Student: The site on this target has an exposed phenylalanine, set on a strand among charged side chains. The protein is ribosomal-protein-alanine acetyltransferase from Lactococcus termiticola, and the binder is a 63-residue minibinder.

Target: MLLTRKKRLMIRLRRLEASQENCDQLAGRIFALLDEVYEGNSPWTRQVIEGNLQNPSSIYFLAEDEADRLQAFLSVTELVDELEITNIAVRPESQGQGIATSLMQQLSYFEGRLFLEVRRSNLKAQGLYKKLGFEAFHERKNYYSHPIEDAILMKKEA

Starting binder: MSPRERRDEFFLDYRDAMHEFGELISAAGSPEELARLKKARNELFNYAVVVLREFRDEIRAEA

Predicted structure:
């Protein structure tokens, strides 16, 4: 299979600017993406996303195609010298293009510790995070639900 | 405990408290309860900023 035969979307990454899009419209776009990725079982409701967008410590990075459709996003919470990655998702049709890695690389500006949590069973995500320099440092029992599962907490020091 | 270990412990406690605030705010039964919870969350955020800056300075001075 030739790479030139695969449909590769031209993806633009951007950090969300406060006045570029109202929170209601953007929350709808993010929810539609999560609804697709989770096949109707989005971990965040539209209302939760809208509230998170209004949180002053929250920062979003968006990956959009040439038609301005949202293909992926990364959400983080920044507090002094700590940054928590709170969500990252890529539409199925856009997976395999390195978009998640590119979004994570948007965090290179940050001069502090990066932090995240991930399901114990999600070995693929854990592998990606380890490649990006994260290391596991703690576990929280029965942290996730549906199904109940431990969380692995990972950090990347500055 | 080292400054980094104390910072890590504080940050984990902060995250747990903020998660609990999120649950309480989601379940608030009145505008008065909601307002009090949001105020308390903001106070915790402001406190955490101060504490984490002190840890940052302490860690830098350790070198």
């Amino acid at each position: 299979m030739l790479l030139t035969r695969k449909k590769r979307l031209m993806i633009r990454l951007r950090r969300l600017e406060a006045s570029q899009e109202n929170c209601d419209q953007l929350a709808g776009r993010i929810f539609a993406l999560l609804d697709e990725v989770y096949e109707g079982n989005s971990p965040w409701t539209r209302q939760v996303i809208e509230g998170n967008l209004q949180n002053p410590s929250s920062i979003y990075f968006l990956a959009e195609d040439e038609a301005d459709r949202l293909q992926a996003f990364l959400s983080v919470t920044e507090l002094v010298d700590e940054l928590e990655i709170t969500n990252i998702a890529v539409r199925p049709e856009s997976q395999g293009q390195g978009i998640a890695t590119s979004l994570m690389q948007q965090l290179s500006y940050f001069e502090g510790r990066l932090f995240l949590e991930v399901r114990r069973s999600n070995l693929k995500a854990q592998g990606l995070y380890k490649k990006l320099g994260f290391e596991a440092f703690h576990e929280r029992k029965n942290y996730y639900s549906h199904p109940i599962e431990d969380a692995i907490l990972m950090k990347k020091e500055a | 405990m080292s400054p980094r270990e104390r910072r890590d412990e504080f940050f984990l406690d902060y995250r747990d408290a903020m998660h609990e605030f999120g649950e309480l705010i989601s379940a608030a039964g009145s505008p008065e309860e909601l307002a009090r919870l949001k105020k308390a969350r903001n106070e915790l955020f402001n406190y955490a900023v101060v504490v984490l800056r002190e840890f940052r300075d302490e860690i830098r001075a350790e070198a």

Tutor: That is the target's Phe115. The binder's first helix lies across it, while the second meets the target's Leu79, Val80 and Asp81. Every structure and change in binding here is computed, and none is measured.

Student: Is isoleucine in place of the binder's Phe45 beneficial, detrimental or neutral?

Tutor: Neutral, by prediction. The ring rests on the target's Ser57 and Leu79, whereas isoleucine touches Asn55. New contacts elsewhere with the target's Gln47 may offset the loss. Phe45 stays.

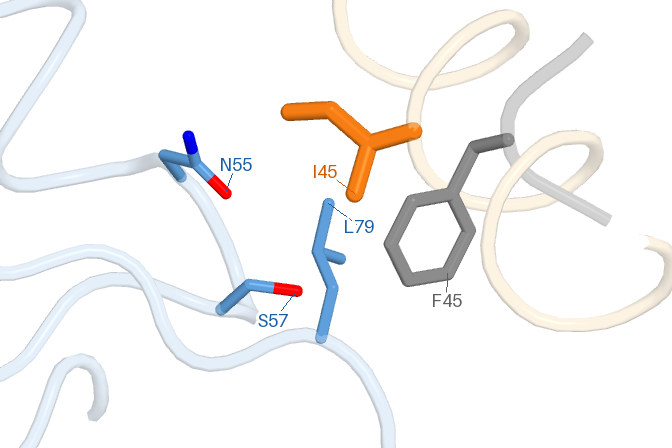
Isoleucine in place of Phe45 near Asn55, Ser57 and Leu79, with the old side chain gray, the new one orange and target residues blue. Here and below, any dashes link polar atoms that lie close in one sampled model; the text follows the consensus of the predictions, so the two can differ.

Student: Would lysine in place of Arg4, together with phenylalanine in place of Tyr14, disrupt binding?

Tutor: No, predicted binding looks undisturbed. Neither residue at position 4 holds on to the target, and either ring at 14 meets the target's Leu79, so the hydroxyl seems dispensable. Neither mutation is kept.

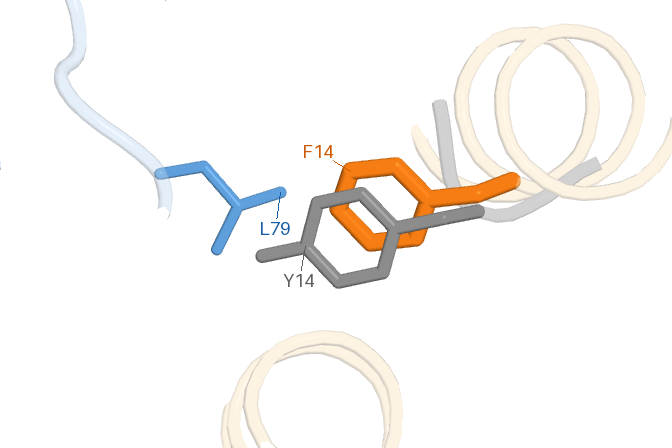
Phenylalanine in place of Tyr14, beside the target's Leu79.

Student: Would phenylalanine in place of Arg15 make the binder better?

Tutor: Probably not; it looks unchanged. Arginine lies against the target's Phe115 and forms salt bridges with Glu84 and Glu117, but also sits near the positive Arg140. The ring trades all that for packing against Glu84, Glu117, Tyr143 and Leu153, apparently an even exchange.

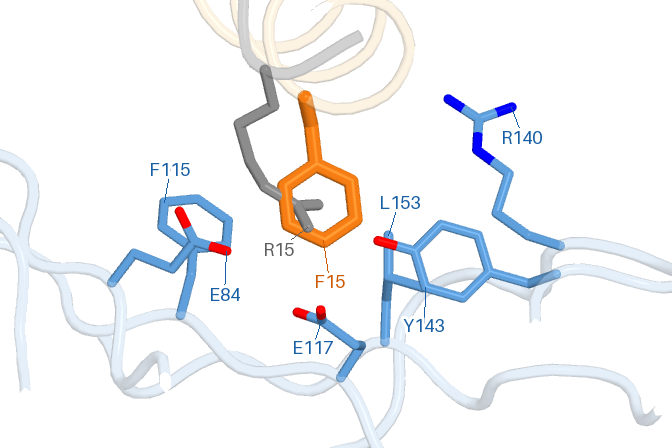
Phenylalanine in place of Arg15, among the target's Glu84, Phe115, Glu117, Arg140, Tyr143 and Leu153.

Student: Is tyrosine in place of Arg56 expected to increase affinity?

Tutor: No change is expected. Both residues lie against the target's Asp81. Tyrosine adds a hydrogen bond to Glu82, and the binder's Arg60 pairs with Asp81, perhaps standing in for the lost charge. Arg56 remains.

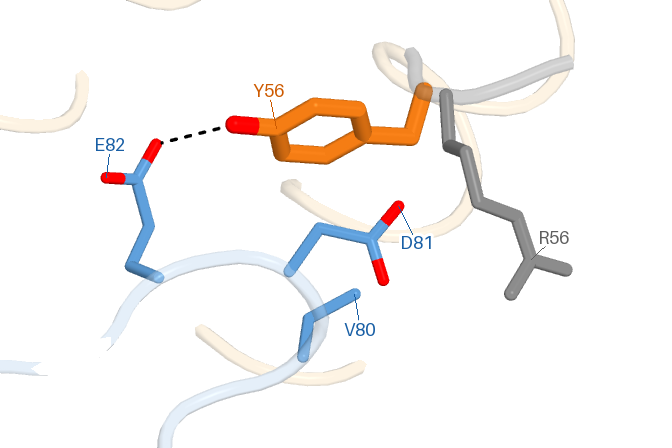
Tyrosine in place of Arg56, near the target's Val80, Asp81 and Glu82.

Student: Is the mutant with proline in place of Arg15 a better binder than the best design so far?

Tutor: No, it is predicted to be poorer. It has no reliable docked position to compare with arginine's. Proline cannot form those salt bridges and lacks a backbone amide hydrogen, so it probably distorts the first helix.

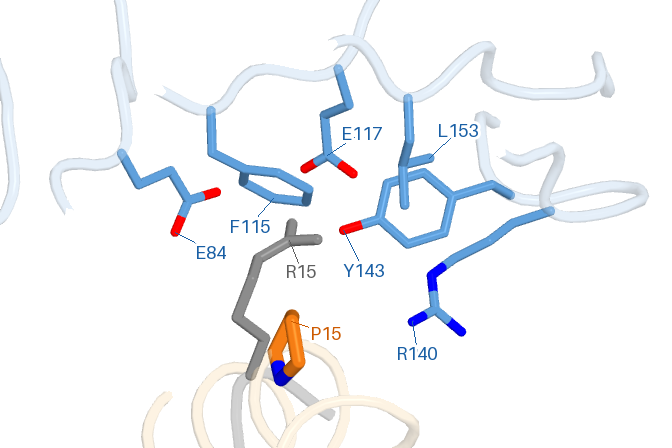
Proline in place of Arg15, laid onto the earlier design's pose near the target's Glu84, Phe115, Glu117 and Arg140.

Student: How would you label asparagine in place of Arg4?

Tutor: As predicted to be neutral. Like arginine and lysine, asparagine makes no lasting contact with the target here, so the starting design still stands.

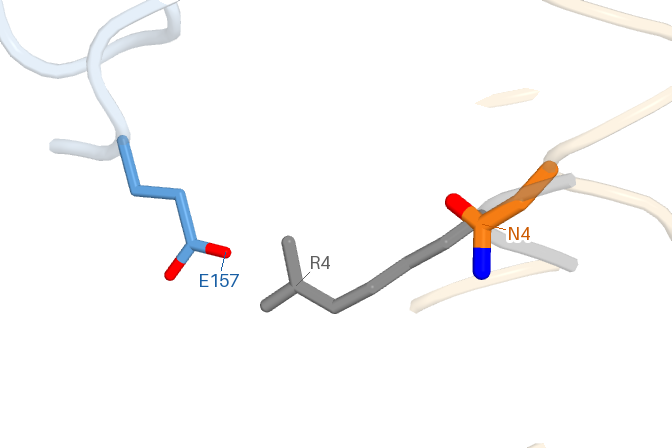
Asparagine in place of Arg4, with the target's Glu157.

Student: Would leucine in place of Arg15 disrupt binding?

Tutor: No, it enhances predicted binding. Leucine gives up the salt bridges and only grazes the target's Glu84 and Arg140, so added contact is not the explanation. It suits a helix and may spare the cost of burying a charge near Arg140. Phenylalanine removes the charge too, without a gain, so size or shape may also matter. This becomes the best design so far.

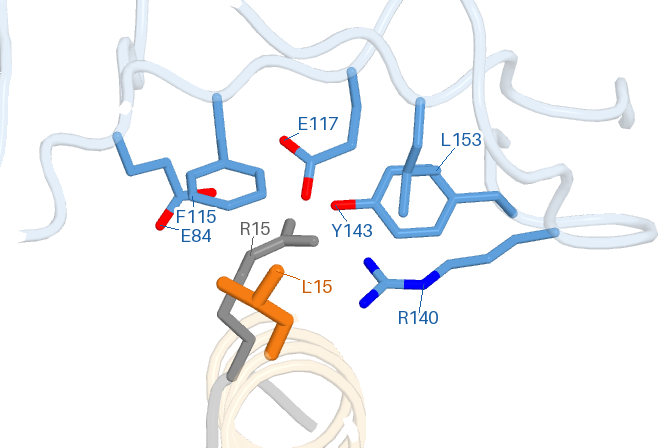
Leucine in place of Arg15, near the target's Glu84, Phe115, Glu117 and Arg140.

Student: Would arginine in place of Lys38 improve on that?

Tutor: Probably, yes, according to the prediction. Both side chains merely brush the target's Gln47, so the contacts leave the gain unexplained. Arg38 is carried forward.

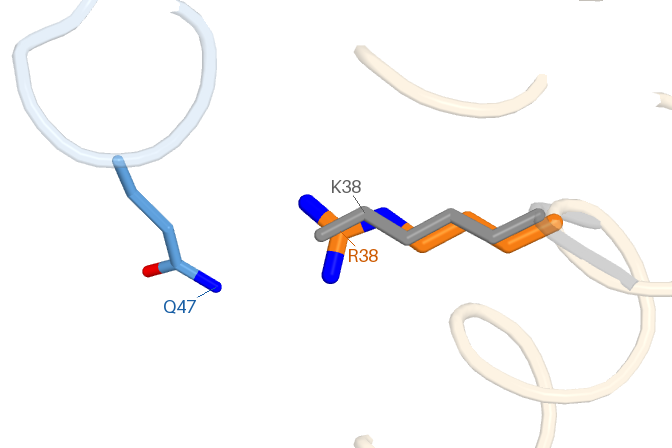
Arginine in place of Lys38, beside the target's Gln47.

Student: Should we expect higher affinity from serine in place of Ala28?

Tutor: No, no change is expected. Alanine, in the loop between the binder's helices, has no steady partner, and serine only just reaches the target's Gln47. Ala28 stays.

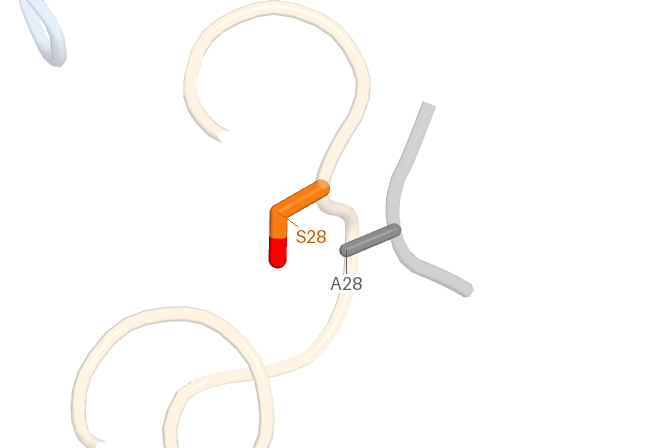
Serine in place of Ala28, with no target residue close enough to draw.

Student: Does the mutant with tyrosine in place of Leu15 beat the best design so far?

Tutor: No, it is predicted to be a much poorer binder. In the current model leucine rests against the target's Glu84, while tyrosine also reaches Phe115 and Glu117. More contact need not mean a better fit: the ring may crowd the site or bury its hydroxyl unfavorably. Leucine is retained.

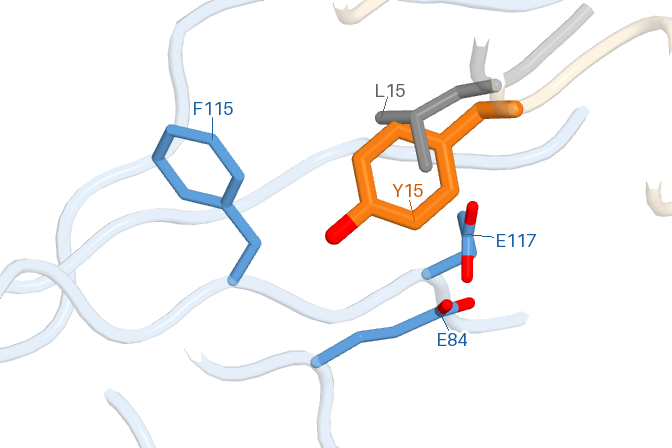
Tyrosine in place of Leu15, against the target's Glu84, Phe115 and Glu117.

Student: Is glutamate in place of Ala48 beneficial, detrimental or neutral?

Tutor: Strongly detrimental, by prediction. The binder's alanine sits against the target's Leu79, and the mutant finds no convincing way to dock. A longer, charged side chain probably fits badly against that hydrophobic surface.

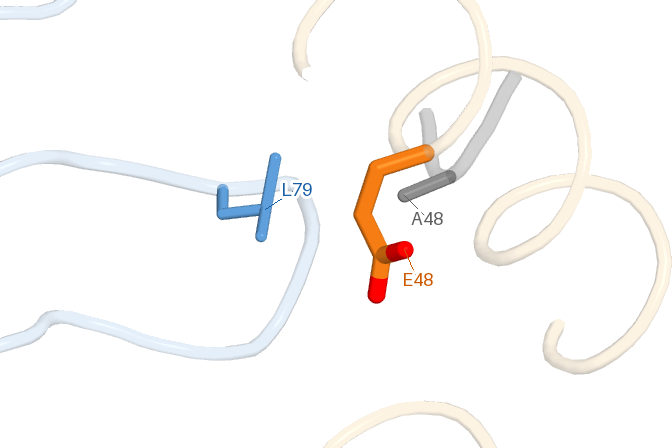
Glutamate in place of Ala48, by the target's Leu79.

Student: Would isoleucine in place of Phe11 disrupt binding?

Tutor: No, modelled binding improves. Isoleucine keeps the ring's contacts with the target's Glu82 and Phe115 but lets go of Leu79. The binder's Leu15 now reaches Phe115 and Glu117, and Leu12 shifts from Phe137 to Leu153. Some other contacts fade, but the smaller side chain may let the helix settle better. Ile11 is kept.

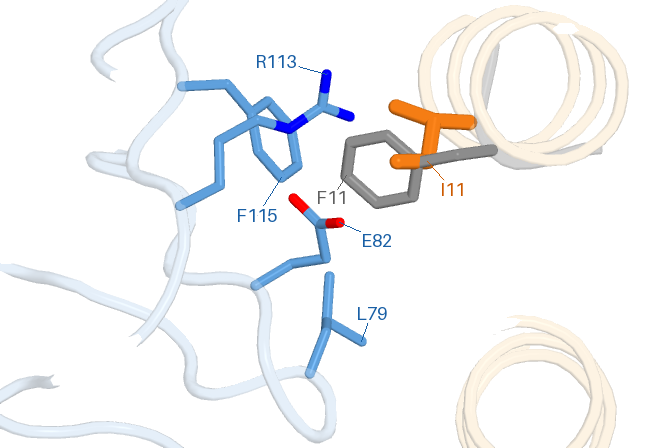
Isoleucine in place of Phe11, near the target's Leu79, Glu82, Arg113 and Phe115.

Student: Would alanine in place of Asp8 make the binder better?

Tutor: Probably not; it looks far worse in the prediction. Aspartate forms a salt bridge with the target's Arg113, and the alanine mutant cannot be placed on the target with confidence. That charge pair likely anchors this end of the helix.

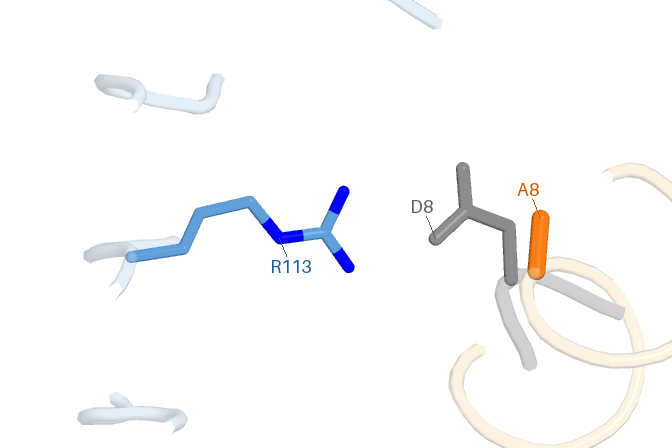
Alanine in place of Asp8, laid onto the earlier design's pose beside the target's Arg113.

Student: Is glutamate in place of Ala63 expected to raise affinity?

Tutor: No, it is expected to stay about the same. Neither residue engages the target from the binder's tail. Elsewhere, the binder's Asp13 pairs with Arg140 and its Leu52 leaves Val80, with no net benefit, so Ala63 stays.

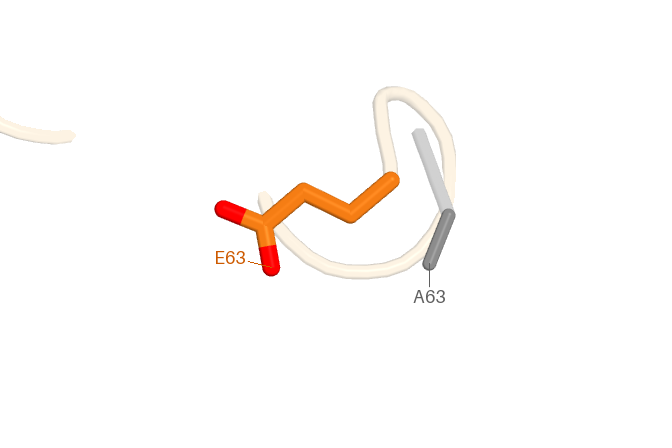
Glutamate in place of Ala63, with no target residue near enough to show.

Student: Is the mutant with lysine in place of Pro31 better than the best design so far?

Tutor: No, they are predicted to be on par. Neither residue, at the start of the second helix, has a steady target partner. Proline remains.

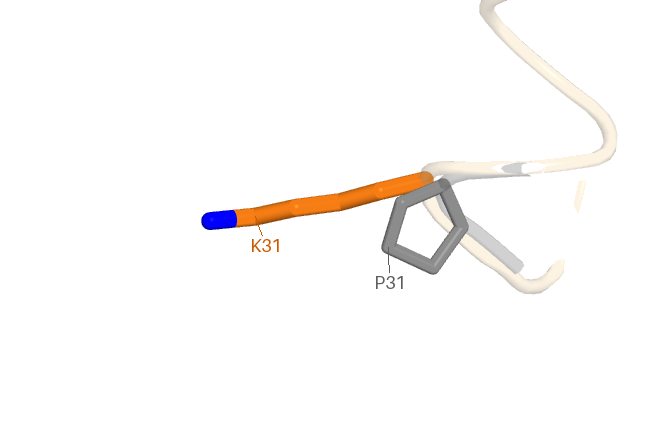
Lysine in place of Pro31, with no target residue in drawing range.

Student: Which label fits glutamate in place of Arg56?

Tutor: Detrimental, and the predicted loss is large. Arginine now lies along the target's Val80 and Asp81. Glutamate loses that packing and brings a negative charge near Asp81. Since uncharged tyrosine is tolerated, repulsion and lost packing are likelier causes than any need for a positive charge.

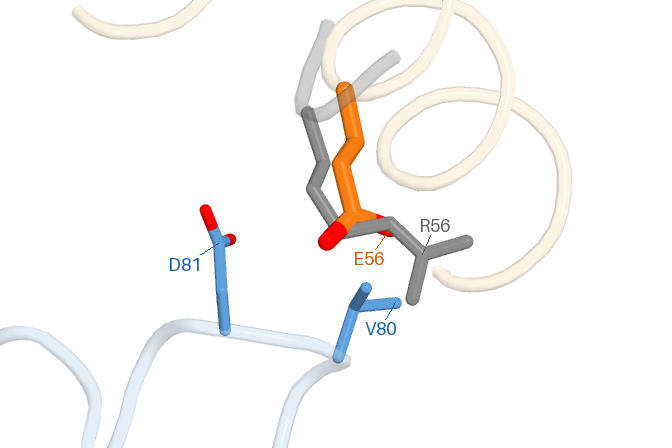
Glutamate in place of Arg56, near the target's Val80 and Asp81.

Student: Would valine in place of Ser26 disrupt binding?

Tutor: Yes, predicted binding weakens. Serine touches and hydrogen-bonds to the target's Thr45. Valine has no hydroxyl and loses the contact, and the binder's Ile25 also comes away from Gln47. Serine seems to secure this end of the helix, and it stays.

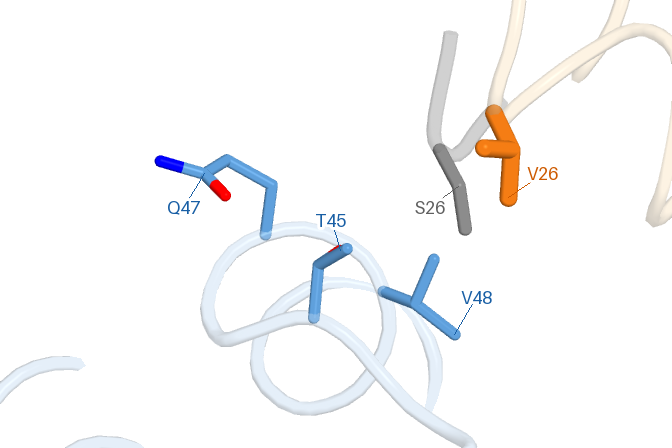
Valine in place of Ser26, near the target's Thr45, Gln47 and Val48.

Student: Would asparagine in place of Gly22, with methionine in place of Asn42, make the binder better?

Tutor: Probably, yes, on the prediction. Glycine hardly reaches the target's Val48, while asparagine rests against it. The binder's Asn42 has no steady partner, while methionine reaches the target's Asn55. Both may fill gaps, but the credit cannot be divided. Both mutations are kept.

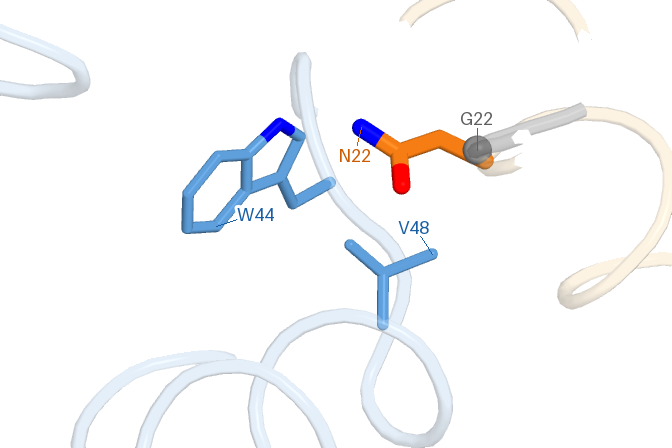
Asparagine in place of Gly22, near the target's Trp44 and Val48.

Student: Is phenylalanine in place of Leu52 expected to increase affinity?

Tutor: No change is expected. Both cover the target's Leu79 and Val80. The ring also reaches Glu82, but the binder's Ile11 loses its contact there, which may cancel any gain. Leu52 stays.

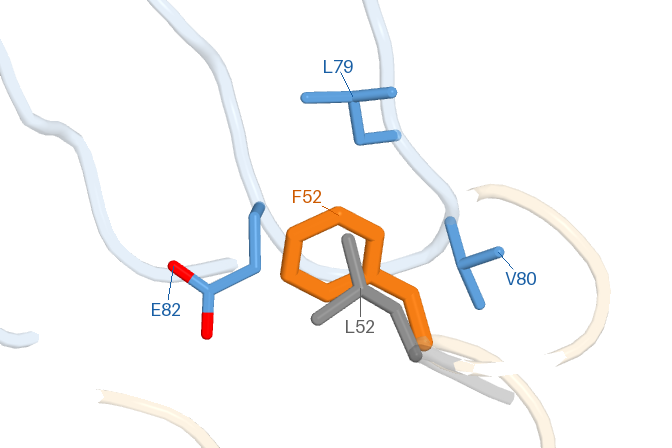
Phenylalanine in place of Leu52, by the target's Leu79, Val80 and Glu82.

Student: Which design comes out best overall?

Tutor: The one carrying Ile11, Leu15, Asn22, Arg38 and Met42. It is predicted to bind far better than the start, with a confidently modelled interface.

Final binder: MSPRERRDEFILDYLDAMHEFNELISAAGSPEELARLRKARMELFNYAVVVLREFRDEIRAEA

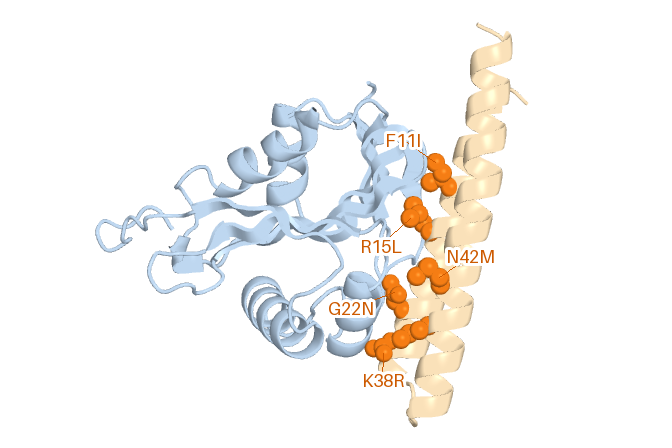
The whole final complex, with the target pale blue, the binder pale orange and side chains that differ from the start as orange spheres.

Student: So what does this target want from a binder?

Tutor: The predictions favor medium-sized aliphatic side chains at binder positions 11 and 15, over the target's Phe115, with Leu12 alongside. Salt bridges surround that patch: the binder's Asp8 with Arg113, which appears crucial, and Arg7 with Glu82 and Asp16 with Arg140, which go untested. The binder's Tyr14, Phe45 and Leu52 cover the target's Leu79 and tolerate some other hydrophobic residues.

At the other end, they favor serine at binder position 26 for the target's Thr45, and Asn22 with Met42 against Val48 and Asn55. Arginine is preferred at 38, where in the final model it pairs with the target's Glu50 and hydrogen-bonds to the backbone of Gln47.

The tested changes at binder positions 4, 28, 31 and 63 matter little. The predictions argue against proline or tyrosine at 15, against stripping the acid from 8 or the hydroxyl from 26, and against glutamate at 48 or 56, facing the target's Leu79 and Asp81.